The target is a bacterial glycosyl hydrolase family 32 N-terminal domain-containing protein.

Target sequence: MWYSAGEQYEPNAIGYAESSDGISWKKYAENPIFQADPKIEWEKHKAAGCQVFQKDGYFYMFYIGYHDEDYAQIGMARSKDGIRNWERSELNPIIAPDEGFDKSACYKPFTIFWDGKWMLWYNGRNGAPEQIGLAFHEGRDFEF

Starting minibinder: LNRFYKPPGLLDMKENGIELSEIMIFGSLIQIQRMVDASGSPELSPNAVRILDFLESQIDKADLSDDVRAEFRARLERIRNR

Backbone model:
């Protein structure tokens, strides 16, 4: 299981844990497995909140990158084992704020793939209340 | 080239050929219900209304049995009238 661990690894991180029974969880000894890269402007402050799935021999992660405490965007990365050597997409950020309801942040990604289409649900912020965002991708494959 | 397209409105969703299968409509109804419930707001946001209108059009035109179409409409209306 991949989880957001911001307070444990302030201000930046995603960890991994395993369970055989779904009740008792053992954290990976070398957490965090993914952190914000301070050289990458759009995510330099923090990496948090993720969805991980498997496709074509890779683990893919949609994650939140924070430029600062408030400004968030969504990126993608992949890894062969889902723990080490995460490679960021060169197209990141894949979801960025626009004018309107998500002008301040795009975060909490959740994707559904079926019948050749991807839907990406997210939270958009421009003041309060936050609104539901929805984005689409045609075809099963991603450019990376 | 971005991997995901954020449509600015309902007509743009149709013009980009976005048509949902039965299972995608069902998954979308479940997901928007979860997100609306999680908001804690008694009112639907403008964007939630726009997405529900899109799903309604998908329910109306998709290749669904009468029973499935009626069930999806009932779920959608339950979200609208919460």
């Amino acid at each position: 299981m991949w989880y957001s661990a911001g307070e444990q690894y302030e201000p930046n991180a995603i960890g991994y844990a395993e369970s055989s029974d779904g009740i008792s969880w053992k954290k990976y000894a070398e957490n965090p497995i993914f952190q914000a890269d301070p050289k990458i402007e759009w995510e330099k402050h923090k990496a948090a909140g993720c969805q991980v799935f498997q496709k074509d021999g890779y683990f893919y992660m949609f994650y939140i990158g924070y430029h600062d405490e408030d400004y968030a965007q969504i990126g993608m990365a992949r890894s062969k084992d889902g723990i080490r050597n995460w490679e960021r997409s060169e197209l990141n950020p894949i979801i960025a704020p626009d004018e309107g309801f998500d002008k301040s942040a795009c975060y909490k990604p959740f994707t559904i793939f079926w019948d050749g289409k991807w839907m990406l649900w997210y939270n958009g912020r421009n003041g309060a209340p936050e609104q539901i965002g929805l984005a689409f991708h045609e075809g099963r494959d991603f450019e990376f | 080239l971005n991997r995901f397209y954020k449509p600015p409105g309902l007509l743009d969703m149709k013009e980009n050929g976005i048509e949902l299968s039965e299972i995608m409509i069902f998954g979308s109804l479940i997901q928007i219900q979860r997100m609306v419930d999680a908001s804690g707001s008694p009112e639907l946001s403008p964007n939630a209304v726009r997405i529900l209108d899109f799903l309604e059009s998908q329910i109306d035109k998709a290749d669904l049995s009468d029973d499935v179409r009626a069930e999806f409409r009932a779920r959608l209306e339950r979200i609208r009238n919460r």

All structures and binding outcomes here were predicted, not measured.

## Step 1: N47F

N47F replaced a binder asparagine in helix 3 that lay against target Phe101 and Gln131 and hydrogen-bonded to Gln131 and the Ile132 backbone. The variant came out behind the starting design in the prediction and could not be placed reliably. A phenyl ring cannot keep the amide's hydrogen bond, which may explain the loss.

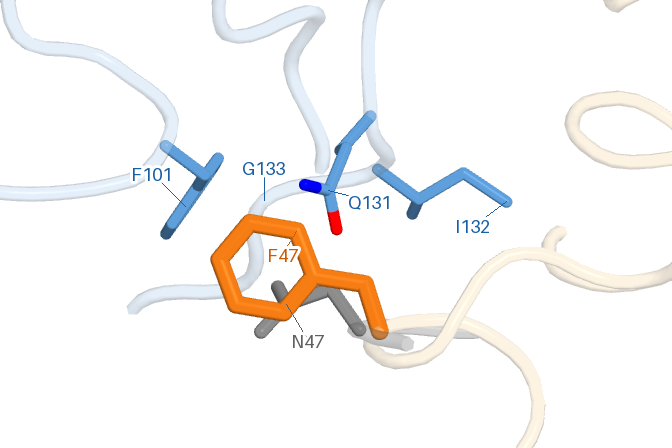
N47F near target Phe101, Gln131 and Ile132, with the old side chain gray, the new one orange and target residues blue. Only one of the repeated predictions is pictured each time, with dashes for its possible hydrogen bonds; the description keeps to bonds found in a majority of the models.

## Step 2: P46Y

P46Y changed the neighboring proline, which rested on target Gln131. This design came out behind, its position on the target uncertain. Proline may help shape the start of helix 3, or an aromatic ring may be too large there.

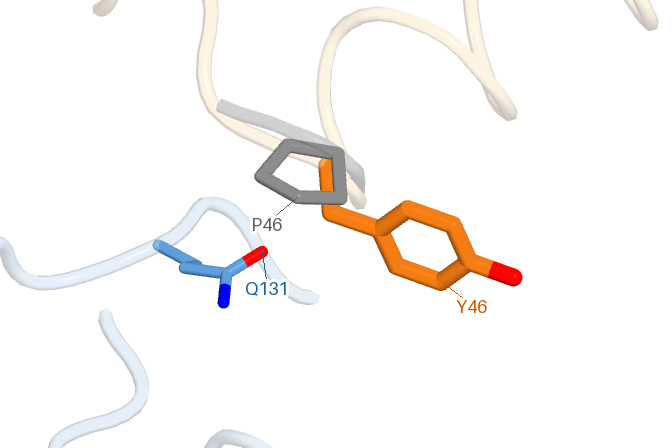
P46Y beside target Gln131.

## Step 3: I18V

I18V shortened a binder loop residue that touched target Phe136. The prediction put it behind and gave no dependable binding mode. Valine, one carbon smaller, may have covered the ring less well.

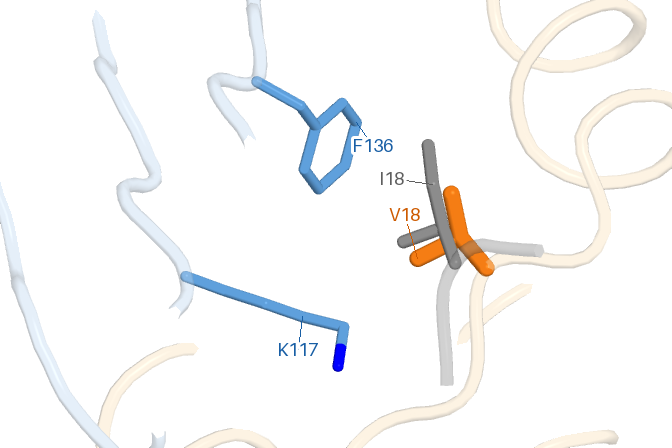
I18V with target Lys117 and Phe136.

## Step 4: F4Y+N47E

F4Y+N47E altered binder Phe4, nestled among target Phe62, Ile94, Ile95, Trp118, Leu120 and Phe142, and Asn47, which hydrogen-bonded to Gln131 and Ile132. The pair came out behind, without a well-defined complex. Either a hydroxyl in the hydrophobic pocket or a carboxylate unable to donate a hydrogen bond could have been responsible.

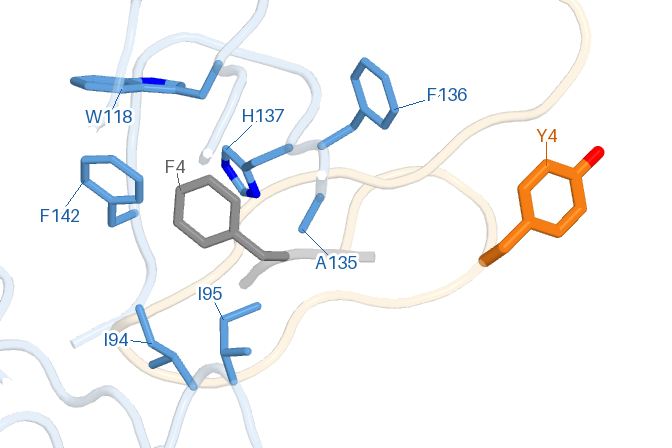
F4Y among target Ile94, Ile95, Trp118 and Phe142.

## Step 5: S21W

S21W enlarged a binder loop serine that only grazed target Trp114 and Asp115. It came out behind in the prediction, and its placement was unreliable. This loop may suit a small polar residue better than a bulky indole.

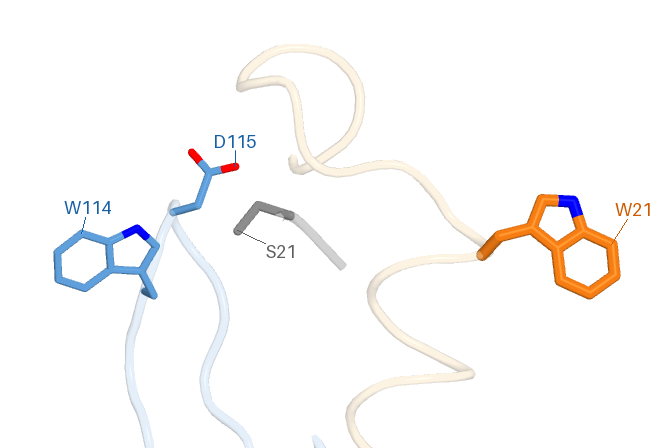
S21W near target Trp114 and Asp115.

## Step 6: E19S

E19S removed a binder loop glutamate at the fringe of target Lys117. The variant came out behind, with no trustworthy arrangement of the chains. Weak charge attraction may have been lost, but so marginal a contact explains little.

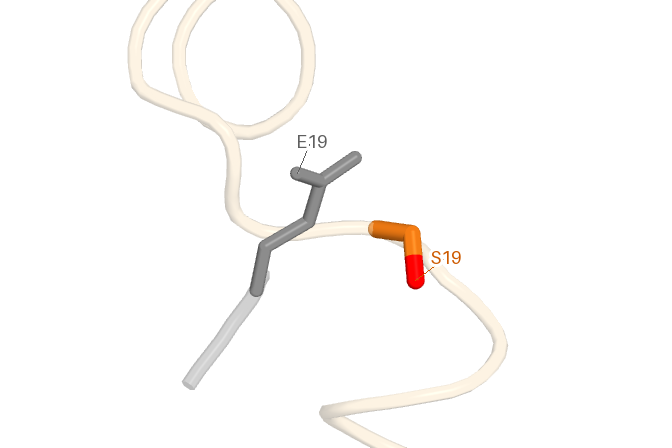
E19S, with no target residue close enough to be drawn.

## Step 7: L1S

L1S replaced the binder's first residue, which brushed target Leu91 and Glu143. It came out ahead in the prediction and was carried forward. Ser1 lay just within reach of target His137, and the backbone of binder Asn2 gained a hydrogen bond to that histidine. A small polar residue may have let the terminus settle more easily.

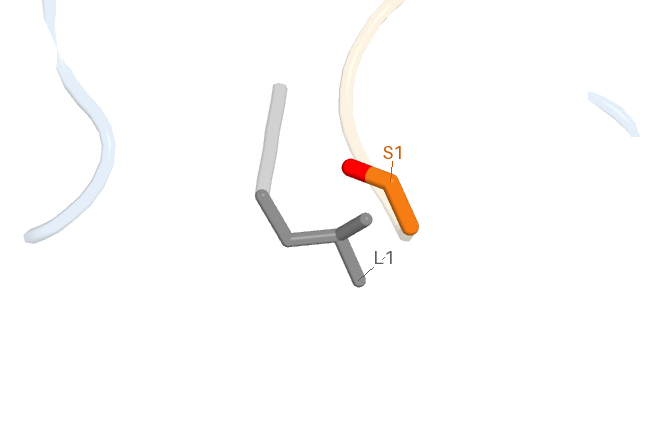
L1S, with no target residue near enough to be shown.

## Step 8: F4M+I23D

F4M+I23D changed the pocket-filling Phe4 and binder Ile23, which leaned on target Trp114 from helix 2. The result came out behind the best design so far and could not be positioned with confidence. Methionine may fill the pocket less snugly, and aspartate puts charge against an aromatic surface, but their effects were not separated.

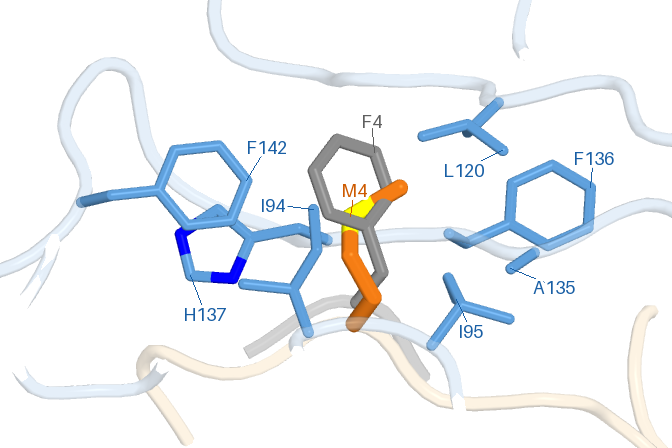
F4M among target Ile94, Ile95, Leu120 and Phe142.

## Step 9: Q31I+M35W

Q31I+M35W changed helix 2, where Gln31 touched target Phe110 and Trp121, and Met35 touched Trp121, Tyr122 and Ile132. The pair came out about level in the prediction and was not kept. Ile31 added a contact with target Ile112, while Trp35 kept Ile132 and exchanged the aromatic partners for Gln131. The hydrogen bond from binder Asn2 to His137 disappeared, so gains and losses may have cancelled.

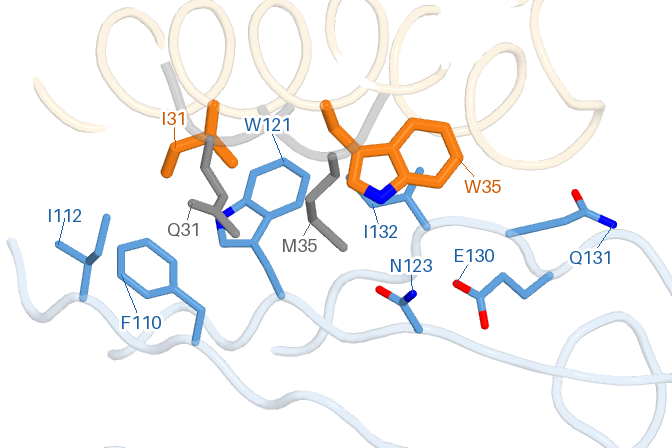
Q31I+M35W against target Phe110, Ile112, Trp121, Gln131 and Ile132.

## Step 10: N2V+L20E

N2V+L20E replaced binder Asn2, which touched target Glu143 and bonded through its backbone to His137, and Leu20, which lay on target Met119. This design came out far behind, its binding mode unresolved. Branched valine might have disturbed the terminus, or glutamate might have spoiled a hydrophobic contact.

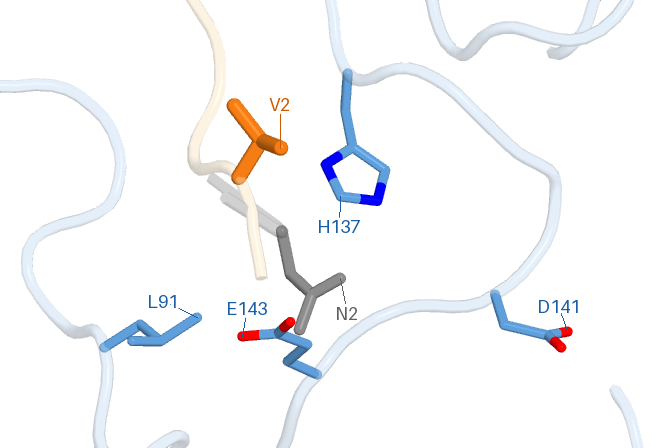
N2V near target Leu91, His137 and Glu143.

## Step 11: P46F

P46F returned to binder Pro46, by then only in light contact with target Gln131. The prediction placed it far behind and yielded no reliable complex. The similar direction with tyrosine suggested that ring bulk or the loss of proline mattered, rather than the hydroxyl.

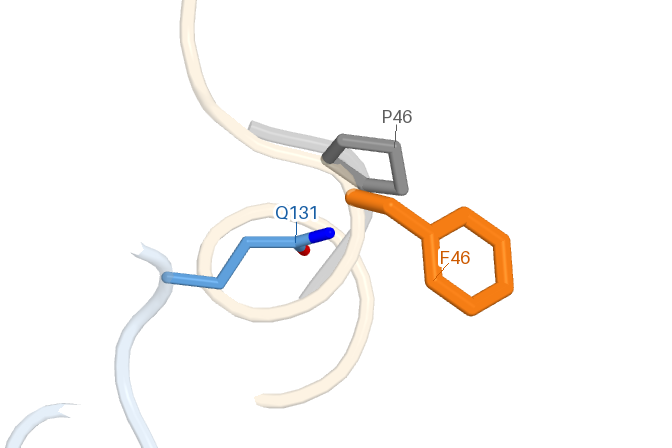
P46F beside target Gln131.

## Step 12: K6R

K6R exchanged a binder lysine that formed salt bridges with target Asp98 and Asp102, hydrogen-bonded to the Ala96 backbone and touched Ile95 and Tyr122. It came out behind, with an uncertain placement. The charge was preserved, so the site probably fits lysine's compact amine better than a broad, flat guanidinium group.

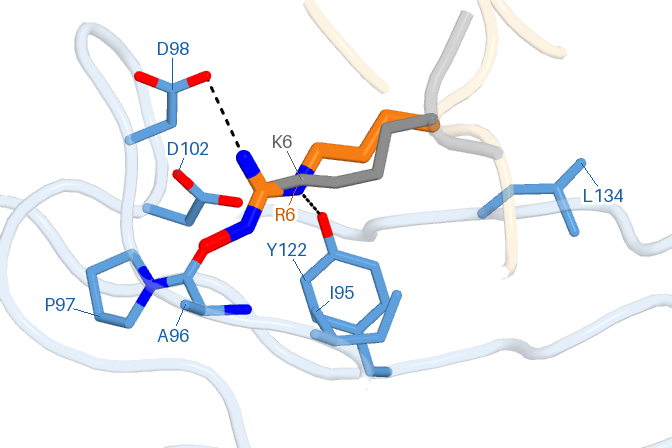
K6R with target Ala96, Asp98, Asp102 and Tyr122.

## Step 13: Q31V

Q31V shortened the binder glutamine lying on target Phe110 and Trp121. The variant came out behind and found no dependable position. Valine may have been too short to span these rings. The longer isoleucine had been tolerated, although only alongside M35W.

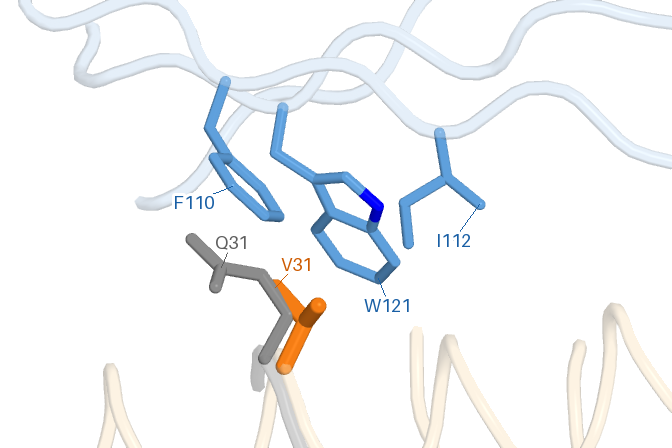
Q31V near target Phe110, Ile112 and Trp121.

## Step 14: M35L+N47L

M35L+N47L changed binder Met35, against target Trp121, Tyr122 and Ile132, and Asn47, hydrogen-bonded to Gln131 and Ile132. Together they came out far behind in the prediction, with no well-defined complex. Every replacement of Asn47 had removed a side-chain hydrogen-bond donor, a plausible common cause, though Leu35 may also have contributed.

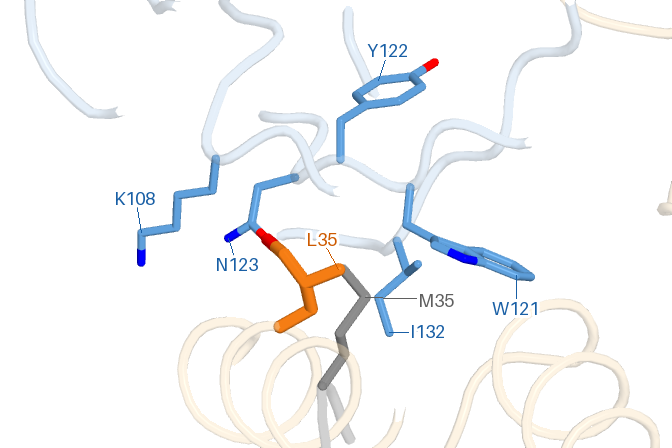
M35L among target Trp121, Tyr122 and Ile132.

## Step 15: S21N

S21N altered the binder loop serine that skimmed target Trp114. It came out far ahead and became the best design so far. Asn21 itself still made only a glancing contact, but the binder shifted on the target. Binder Leu10 gained a backbone hydrogen bond with target Ile132, Pro7 reached Leu134, and Asn2 met Leu91. Asn2 lost its bond to His137, while Ile18 left Phe136 and Leu20 left Met119. The benefit was probably indirect, perhaps through a loop shape that asparagine favors and tryptophan does not.

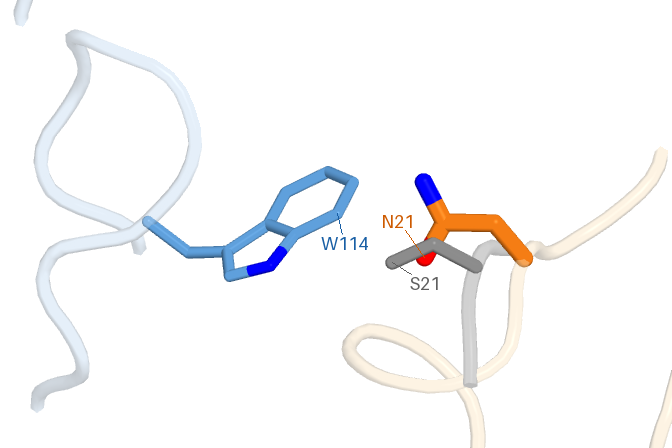
S21N beside target Trp114.

## Step 16: P7L+G9S

P7L+G9S changed binder Pro7, resting on target Leu134 and Phe136, and Gly9, which only approached Phe101, Ile132 and Gly133. The pair came out ahead in the prediction, and both mutations were retained. Leu7 kept the hydrophobic contacts and added a backbone hydrogen bond with Leu134, plausibly because leucine has the backbone NH that proline lacks. Ser9 lay against Phe101 and hydrogen-bonded to Gln131. Elsewhere, binder Tyr5 gained side-chain contact with Phe136, Arg34 bonded to the Lys108 backbone, and Lys6 lost touch with Ile95. Neither mutation was tried alone, so the gain belongs to the pair.

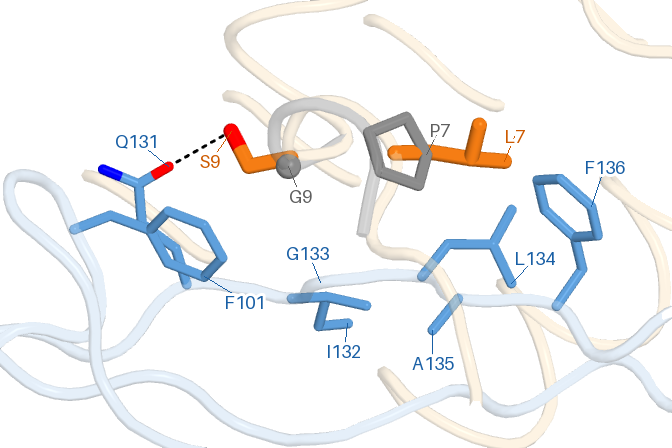
P7L+G9S along target Phe101, Gln131, Leu134 and Phe136.

## Step 17: L7F

L7F enlarged the binder leucine that touched target Leu134 and Phe136 and shared a backbone hydrogen bond with Leu134. The design came out about level and was not adopted. Phe7 preserved these interactions, suggesting that either hydrophobic side chain would serve. Binder Met35 gained contact with target Ile132, but the Tyr5 side-chain contact with Phe136 and the Arg34 bond to Lys108 were lost.

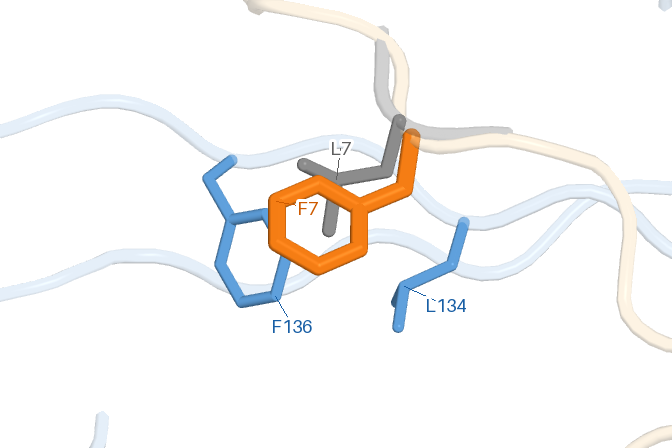
L7F against target Leu134 and Phe136.

## The resulting design

The best design overall came from step 16 and carried L1S+P7L+G9S+S21N. It came out far ahead of the starting design, with a confidently predicted interface.

Final sequence: SNRFYKLPSLLDMKENGIELNEIMIFGSLIQIQRMVDASGSPELSPNAVRILDFLESQIDKADLSDDVRAEFRARLERIRNR

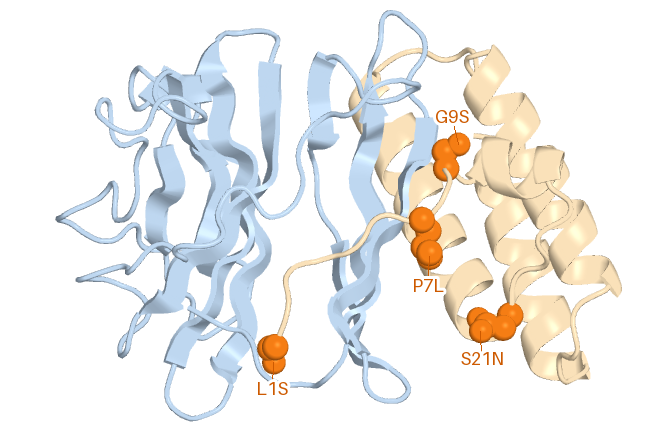
The final complex, with the target pale blue, the binder pale orange and the side chains that differ from the start as orange spheres.

## What the predictions favor

The predictions favor a binder whose N-terminal segment pairs with the target strand from Ile132 to Phe136 through the backbones of Tyr5, Leu7 and Leu10. Position 7 suits leucine or phenylalanine, and Ser9 offers a hydrogen bond to target Gln131. Binder Phe4 fills the hydrophobic pocket, although its alternatives were tried only alongside other mutations. Position 6 favors lysine over arginine beside target Asp98 and Asp102.

In the modelled complex, helix 2 covers target Phe110, Ile112, Trp114 and Ile132 with hydrophobic residues, including Ile23, Phe26, Ile30 and Ile32. Its polar residues supply hydrogen bonds: Ser28 to target Trp121, Gln31 to Asn123 and the Lys108 backbone, and Arg34 to the Lys108 and Pro109 backbones. Helix 3 appears to need Pro46 and the amide of Asn47, which finally bonded to the target's Pro129 backbone. At the margins, serine is favored at binder position 1 and asparagine at 21.

The predictions argue against aromatic rings at binder positions 21, 46 and 47, valine at 18 or 31, and serine at 19. Acidic residues in place of hydrophobic contacts at 20 and 23 also look unfavorable, though that evidence came only from paired mutations.